# Reading a nanobody interface on TsaE

The target is TsaE from Campylobacterota, a bacterial protein that helps make the tRNA modification threonylcarbamoyladenosine. The site considered here spans helices and neighbouring loops, where acidic side chains lie among hydrophobic ones.

Target sequence: MCKEFLLGEDEIEVIISYLKELLENRDCIVILRGDLASGKTTLVKHFVKAIGLDDVVNSPTFSLQVVYGNEIFHYDLYNKTLEEFISLGMLEEFEKSGIHFVEWGSGKLENILNDYGFDVIVLDILKKDDKRLYKIDA

Starting nanobody: EVQLVESGGGVVQPGRSLRLSCAASGFIFRKYNMHWVRQAPGKGLEWIGNILLFGGTDYNPSLKSLVTISRDDSTNTLYLQMNSLRAEDTAIYYCARYNPRRRLEDYWGKGTLVTVSS

Structure prediction before any mutation:
Amino acid sequence: MCKEFLLGEDEIEVIISYLKELLENRDCIVILRGDLASGKTTLVKHFVKAIGLDDVVNSPTFSLQVVYGNEIFHYDLYNKTLEEFISLGMLEEFEKSGIHFVEWGSGKLENILNDYGFDVIVLDILKKDDKRLYKIDA
Amino acid sequence: EVQLVESGGGVVQPGRSLRLSCAASGFIFRKYNMHWVRQAPGKGLEWIGNILLFGGTDYNPSLKSLVTISRDDSTNTLYLQMNSLRAEDTAIYYCARYNPRRRLEDYWGKGTLVTVSS
């Protein structure tokens, strides 16, 4: 099921409320796509806050993962090849219960995860002037 | 339709070992985490452990030294190895399929009875 939201910066709560409902009581991998500064990390920050966590959210660009509240796992593949990511045992990390946000996840990663039986959704963020288009394929 | 069929139960003497099997059909077995759960007479359900997609296992801490879970994705079979059986291990043993979309076991077998008696 594909859904789209064209939102201004002050309307991000619309997509966050949708994601809260979509991901409630679910183990899921959310692949975040979009160019630099598209709002991927900002979306994770707002989601973490919306579920009642006070953790400071930063992109884990140079680390393997960051965990918030023992239930939100955050990854950034910008500086890693897919082969490096897998060789570090990160596919096994995806089996942990919770929501896994993966910034810069490729179509190849998406296919591998689906092939193994993971529950995967893809969220694309596109800049449109002073707004952002969020595309969810769930 | 999704089916899970446990076998290998029966009467066994204390101190012996027993291996239970769970035959799965009607779904792609290798794509699901699988669980073992037991229910002793007059008691609630007790989680034994699970096995994940890549073969990792988690166990109830009180049972960890006594049980081993394995899977054979080529035969769609889940196994529970139990060692050093005690009278308190008498129970109906169930296998169950985990549904990540609901964080629960959505399909269960009918169970196999294990009676540990001298």

Every structure and binding outcome here is a computed prediction, with no affinity measurement behind it. Residues are numbered sequentially along each chain, without an antibody numbering scheme.

All three binding loops of the nanobody take part. CDR1 meets the target's Asp115 and Gly117, CDR2 lies against its Leu91, Glu92, Glu95, Tyr116 and Phe118, and CDR3 reaches its Asn25, Arg26, Asp27 and Asp119. Each design makes substitutions in the current lead, initially the starting nanobody, and is compared with it.

## CDR2 on the helices, CDR3 on the loops

What happens with glycine in place of Leu52 and proline in place of Leu53, both in CDR2? Predicted affinity stays about level, and the current lead is kept.

Gly52 only grazes the target's Glu95, against which leucine rested. Pro53 touches target Glu95 and Phe118 but, lacking an amide hydrogen, loses the backbone hydrogen bond to Glu95. The binder's Gly56 makes one instead, which may compensate. Elsewhere, binder Lys31 takes over Arg30's bond to target Asp115, and binder Arg102 releases target Asn25.

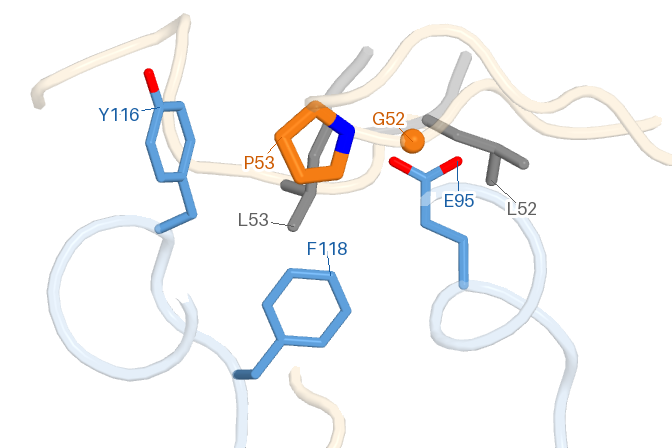
Glycine in place of Leu52 and proline in place of Leu53, with old side chains gray, new ones orange, and target Glu95, Tyr116 and Phe118 blue. Throughout, dashed lines are the polar contacts of just the one model drawn; the description keeps to bonds found in a majority of the models.

How about serine in place of Phe54 in CDR2, with leucine in place of Arg101 in CDR3? Predicted affinity falls sharply.

In the current lead, Phe54 nestles among the target's Leu91, Glu92, Glu95, Tyr116 and Phe118, while Arg101 forms a salt bridge with target Asp119. The new design cannot be placed reliably, so we must reason from those old contacts. Serine offers little nonpolar surface and leucine has no charge, and either loss could matter.

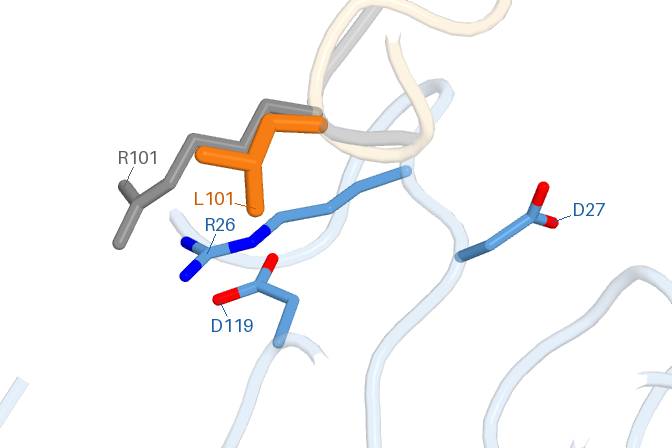
Leucine in place of Arg101, overlaid on the earlier pose near target Arg26, Asp27 and Asp119.

Suppose we put valine in place of Leu53 and asparagine in place of Arg101: what then? Again there is a large fall in predicted affinity, and no dependable pose emerges.

Asparagine is polar but cannot form the salt bridge to target Asp119. Valine is shorter than leucine and may not reach target Phe118. Their effects cannot be separated here.

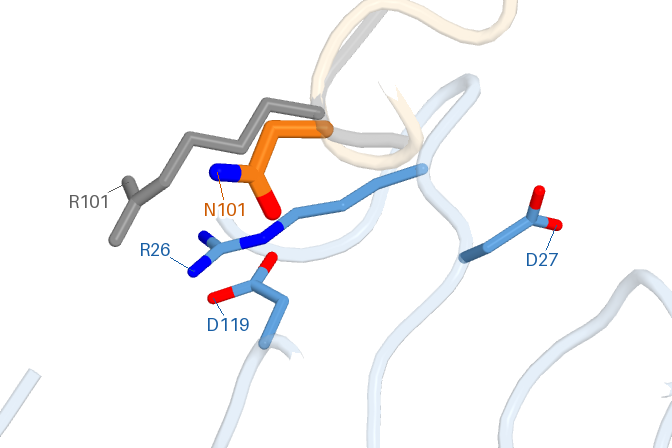
Asparagine in place of Arg101, set on the earlier pose beside target Arg26, Asp27 and Asp119.

What follows from asparagine in place of Phe54 and glutamate in place of both Arg102 and Arg103? This design falls far below the current lead in predicted affinity, its placement uncertain.

Arg102 bonded through its backbone to target Asn25, and Arg103 lay along target Asn25 to Asp27, pairing with the aspartate's charge. Glutamates would plausibly repel that aspartate, while asparagine gives up the ring's hydrophobic packing.

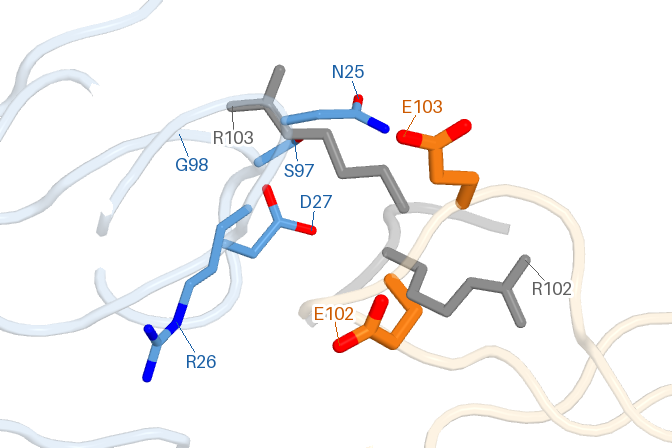
Glutamate in place of Arg102 and Arg103, overlaid on the earlier pose near target Asn25, Arg26 and Asp27.

## Around the target's Asp115 to Asp119

Where do leucine in place of Lys31, in CDR1, and tyrosine in place of Leu53 take us? Predicted affinity drops steeply, and the binding geometry is unresolved.

Lys31 rested against the target's Asp115 and Gly117, where a positive charge probably suits the nearby acid. Tyrosine may also be too bulky for leucine's space beside target Phe118.

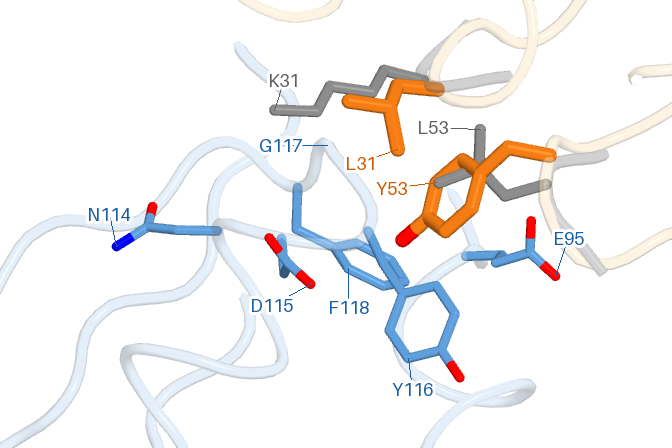
Leucine in place of Lys31 and tyrosine in place of Leu53, on the earlier pose with target Glu95 and Asn114 to Phe118.

What would you expect from glycine in place of Pro100 and tyrosine in place of Arg101? The answer is much lower predicted affinity, with no trustworthy model of the complex.

Pro100 shared a backbone-to-backbone hydrogen bond with target Asp27. Glycine could make that bond too, but may loosen CDR3, and tyrosine cannot supply the charge that paired with target Asp119.

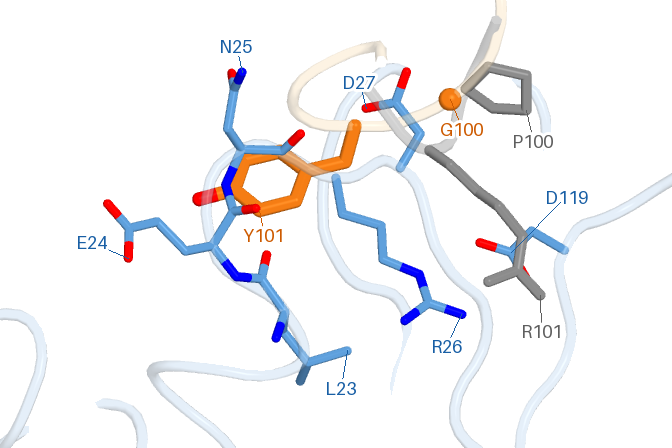
Glycine in place of Pro100 and tyrosine in place of Arg101, on the earlier pose with target Leu23 to Asp27 and Asp119.

How does a design fare with tyrosine in place of Lys31, phenylalanine in place of Leu53 and histidine in place of Arg103? Its predicted affinity falls a long way, and it finds no clear seat on the target.

Rings might crowd the target's Asp115 to Phe118, where Lys31 and Leu53 sat. Histidine, shorter and mostly neutral, is also unlikely to preserve Arg103's salt bridge with target Asp27.

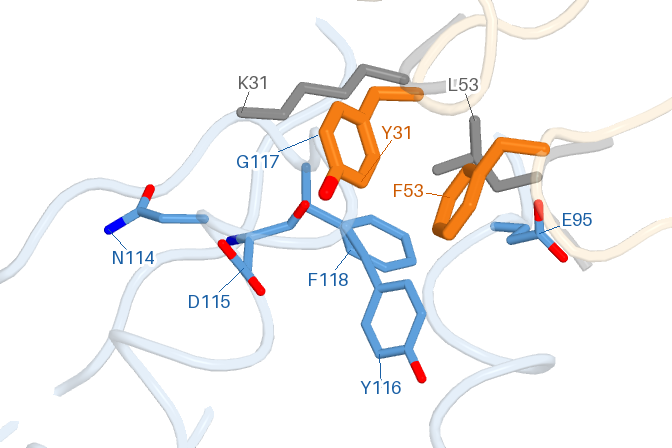
Tyrosine in place of Lys31 and phenylalanine in place of Leu53, on the earlier pose with target Glu95 and Asn114 to Phe118.

## The patch around the target's Leu91 and Glu95

And tyrosine in place of Leu53 together with arginine in place of Phe54? Predicted affinity falls heavily, leaving the pose in doubt.

The target's Glu92 and Glu95 might seem to invite arginine, but Phe54 also touched its Leu91, Tyr116 and Phe118. Burying a charge there is probably costly, and Tyr53 may add crowding.

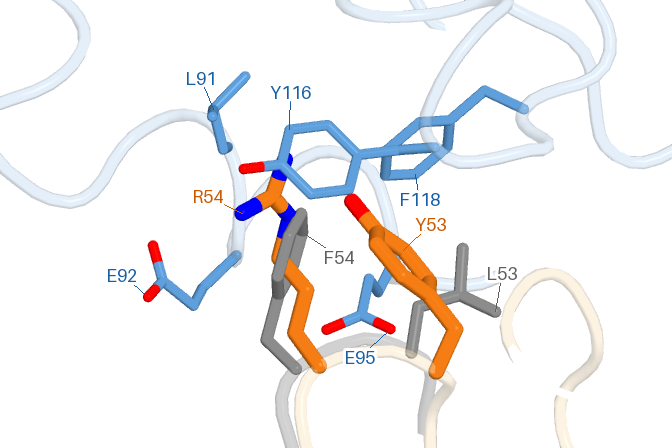
Tyrosine in place of Leu53 and arginine in place of Phe54, on the earlier pose with target Leu91, Glu92, Glu95, Tyr116 and Phe118.

What comes of leucine in place of Phe54 and lysine in place of Arg101? Predicted affinity rises greatly, and this design becomes the current lead.

Leu54 keeps the packing against target Leu91, Glu92, Glu95 and Tyr116 and adds a backbone hydrogen bond to Glu95. Lys101, like arginine, bridges to target Asp119 while lying near the positive target Arg26. The binder's Lys31 gains a bond to the backbone of target Asn114, and its Leu53 now touches target Gly117. The smaller leucine may let CDR2 settle closer, though neither substitution can take the credit alone.

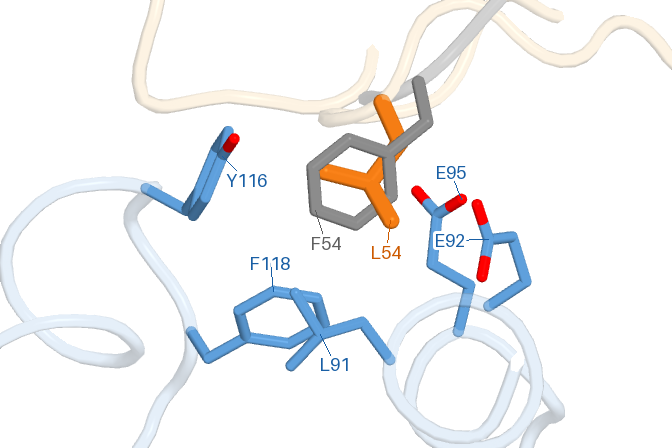
Leucine in place of Phe54, among target Leu91, Glu92, Glu95, Tyr116 and Phe118.

What does arginine in place of Leu52 do by itself? Predicted affinity falls.

Arginine lies against target Glu95, as leucine did, and adds a salt bridge to it, so the contacts do not explain the loss. In general, an ion pair need not repay the cost of stripping water from its charges.

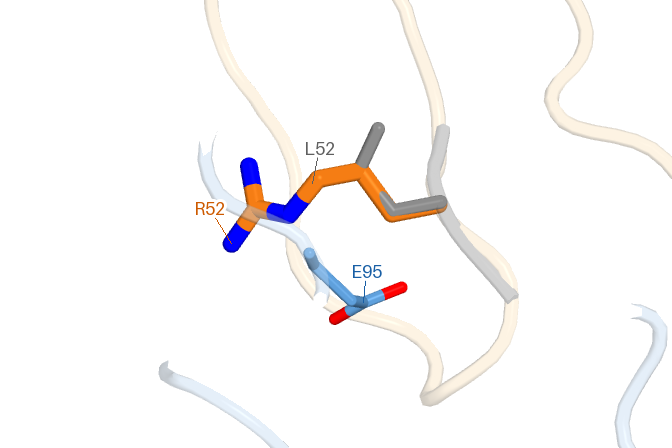
Arginine in place of Leu52, beside target Glu95.

Which way do we move with histidine in place of both Arg30 and Leu54, plus glutamate in place of Pro100? Far down in predicted affinity, with no settled pose to inspect.

Arg30's hydrogen bond to the backbone of target Asp115 may be beyond histidine's reach. His54 brings polarity to leucine's patch, and Glu100 puts an acid where proline bonded to target Asp27. Any of these could contribute.

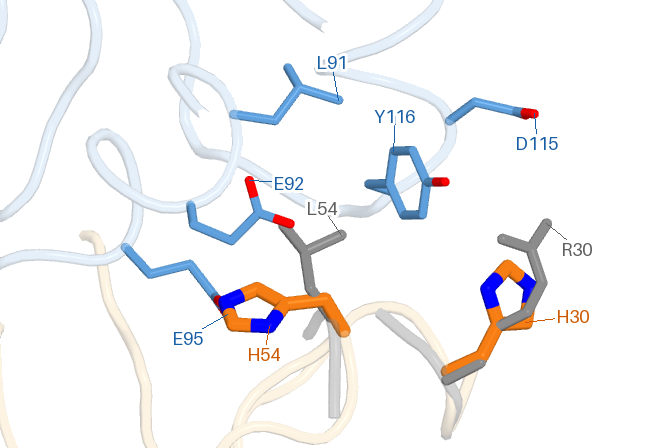
Histidine in place of Arg30 and Leu54, on the earlier pose with target Leu91, Glu92, Glu95, Asp115 and Tyr116.

What if the only substitution is arginine in place of Leu54? The fall in predicted affinity is large, and the complex cannot be modelled with confidence.

This time the loss belongs to one position. The space by target Leu91 and Tyr116 appears to prefer a compact hydrophobic group to a long charged one, despite the glutamates at its edge.

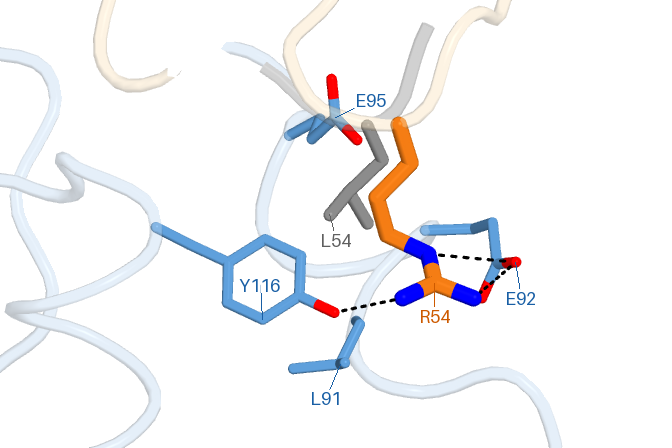
Arginine in place of Leu54, overlaid on the earlier pose among target Leu91, Glu92, Glu95 and Tyr116.

How do leucine in place of Phe29, arginine in place of Leu52 and phenylalanine in place of Glu105 behave together? Predicted affinity rises, and all three pass into the current lead.

Arg52 again adds a salt bridge to target Glu95, while binder Lys31 loses its bond to target Asn114. Positions 29 in CDR1 and 105 in CDR3 have no lasting contact with the target before or after. Since Arg52 alone lowers predicted affinity, one or both presumably help indirectly, perhaps by shaping the loops.

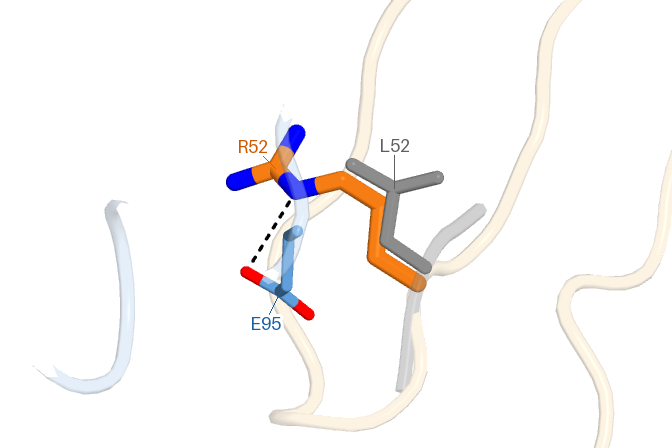
Arginine in place of Leu52, shown with target Glu95.

## CDR3 and CDR1 along the acidic residues

What is the effect of lysine in place of Pro100 and arginine in place of Lys101? Predicted affinity falls substantially.

Lys100 retains the backbone bond to target Asp27, adds a bond to the backbone of target Gly117, and touches target Phe118 and Asp119. Arg101 keeps lysine's contacts. Nothing here accounts for the fall, although proline's rigidity or lysine's smaller head at position 101 may matter.

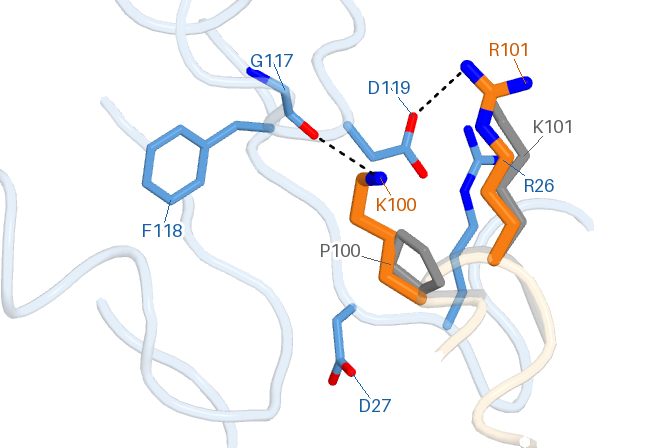
Lysine in place of Pro100 and arginine in place of Lys101, with target Arg26, Asp27 and Gly117 to Asp119.

And arginine in place of both Tyr98 and Pro100? This design has lower predicted affinity than the current lead.

Arg98 turns tyrosine's hydrogen bond with target Asp27 into a salt bridge. Arg100 gives up proline's bond to that aspartate and reaches the backbone of target Gly117 and Phe118. Meanwhile binder Lys101 loses its salt bridge to target Asp119, and binder Arg102 and Arg103 lose hydrogen bonds to target Asn25 and Arg26. The new interactions seem to come at the expense of the rest of CDR3.

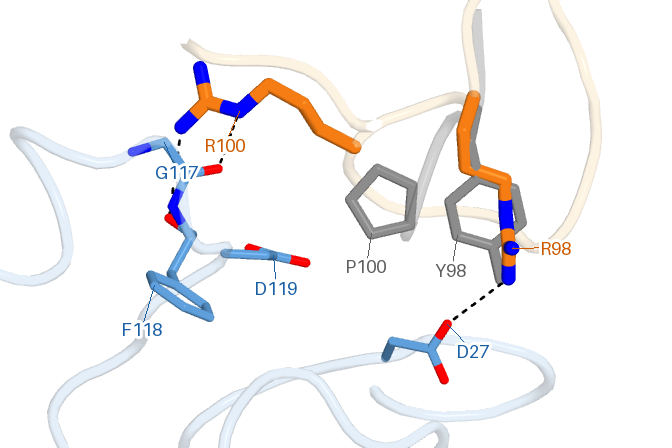
Arginine in place of Tyr98 and Pro100, with target Asp27 and Gly117 to Asp119.

What about phenylalanine in place of Asn33, in CDR1? Predicted affinity rises, making this the current lead.

Asparagine had no consistent contact with the target, whereas the ring lies against target Glu95. That added packing probably explains the gain, even though binder Leu54 loses a contact it had with target Phe118 in the preceding lead.

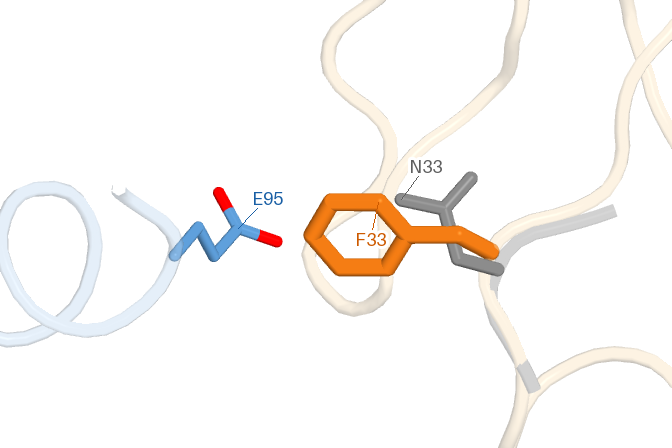
Phenylalanine in place of Asn33, beside target Glu95.

What results from asparagine in place of Phe33, proline in place of Leu53 and arginine in place of Lys101? Predicted affinity falls by a wide margin.

Asn33 surrenders the packing against target Glu95. Pro53 loses leucine's backbone bond to that glutamate and its packing on target Gly117 and Phe118, merely brushing target Glu95 and Tyr116. Arg101 matches lysine's contacts, and binder Arg30 and Lys31 newly touch target Tyr116. Unlike the earlier proline design, this one gains no replacement bond from binder Gly56, which may contribute to the loss.

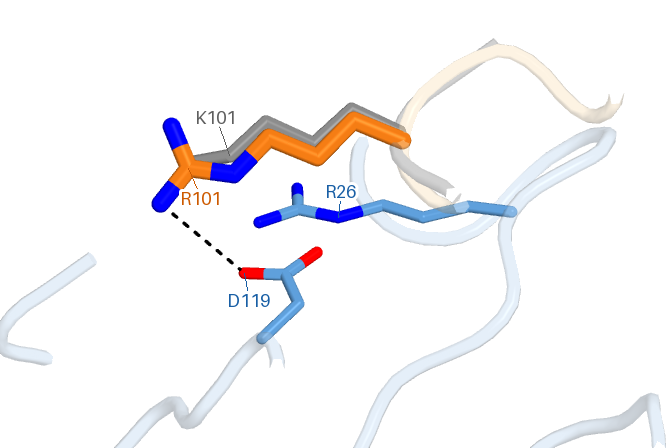
Arginine in place of Lys101, with target Arg26 and Asp119.

## The whole interface

The best design is the one that introduces Phe33 and carries Leu29, Arg52, Leu54, Lys101 and Phe105 forward. Its predicted affinity is far above the starting nanobody's, and its interface is modelled with confidence.

Final nanobody: EVQLVESGGGVVQPGRSLRLSCAASGFILRKYFMHWVRQAPGKGLEWIGNIRLLGGTDYNPSLKSLVTISRDDSTNTLYLQMNSLRAEDTAIYYCARYNPKRRLFDYWGKGTLVTVSS

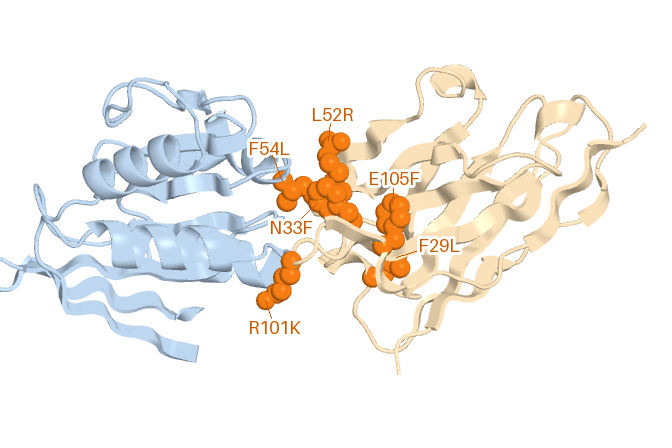
The final complex, with the target pale blue, the binder pale orange and side chains that differ from the start as orange spheres.

So what does this target want? Around its Leu91, Glu95, Tyr116 and Phe118, the predictions favor hydrophobic packing: leucines at binder positions 53 and 54, whose backbones also bond to Glu95, and phenylalanine at 33. Binder Arg52 is favored only in the company of Leu29 and Phe105.

Toward the target's Asp119 and Asp27, they favor positive side chains, the binder's Lys101 and Arg103, supported by hydrogen bonds from its Tyr98 and the backbones of Pro100 and Arg102. The binder's Arg30 and Lys31 stay beside target Asp115 and Gly117. These preferences are less certain, because they rest on combined substitutions.

The predictions argue most directly against arginine at binder position 54. They also disfavor designs with other polar residues there, aromatic rings at 53, an uncharged residue at 101, acids facing target Asp27, or a replacement for Pro100. An extra salt bridge or hydrogen bond does not by itself promise higher predicted affinity.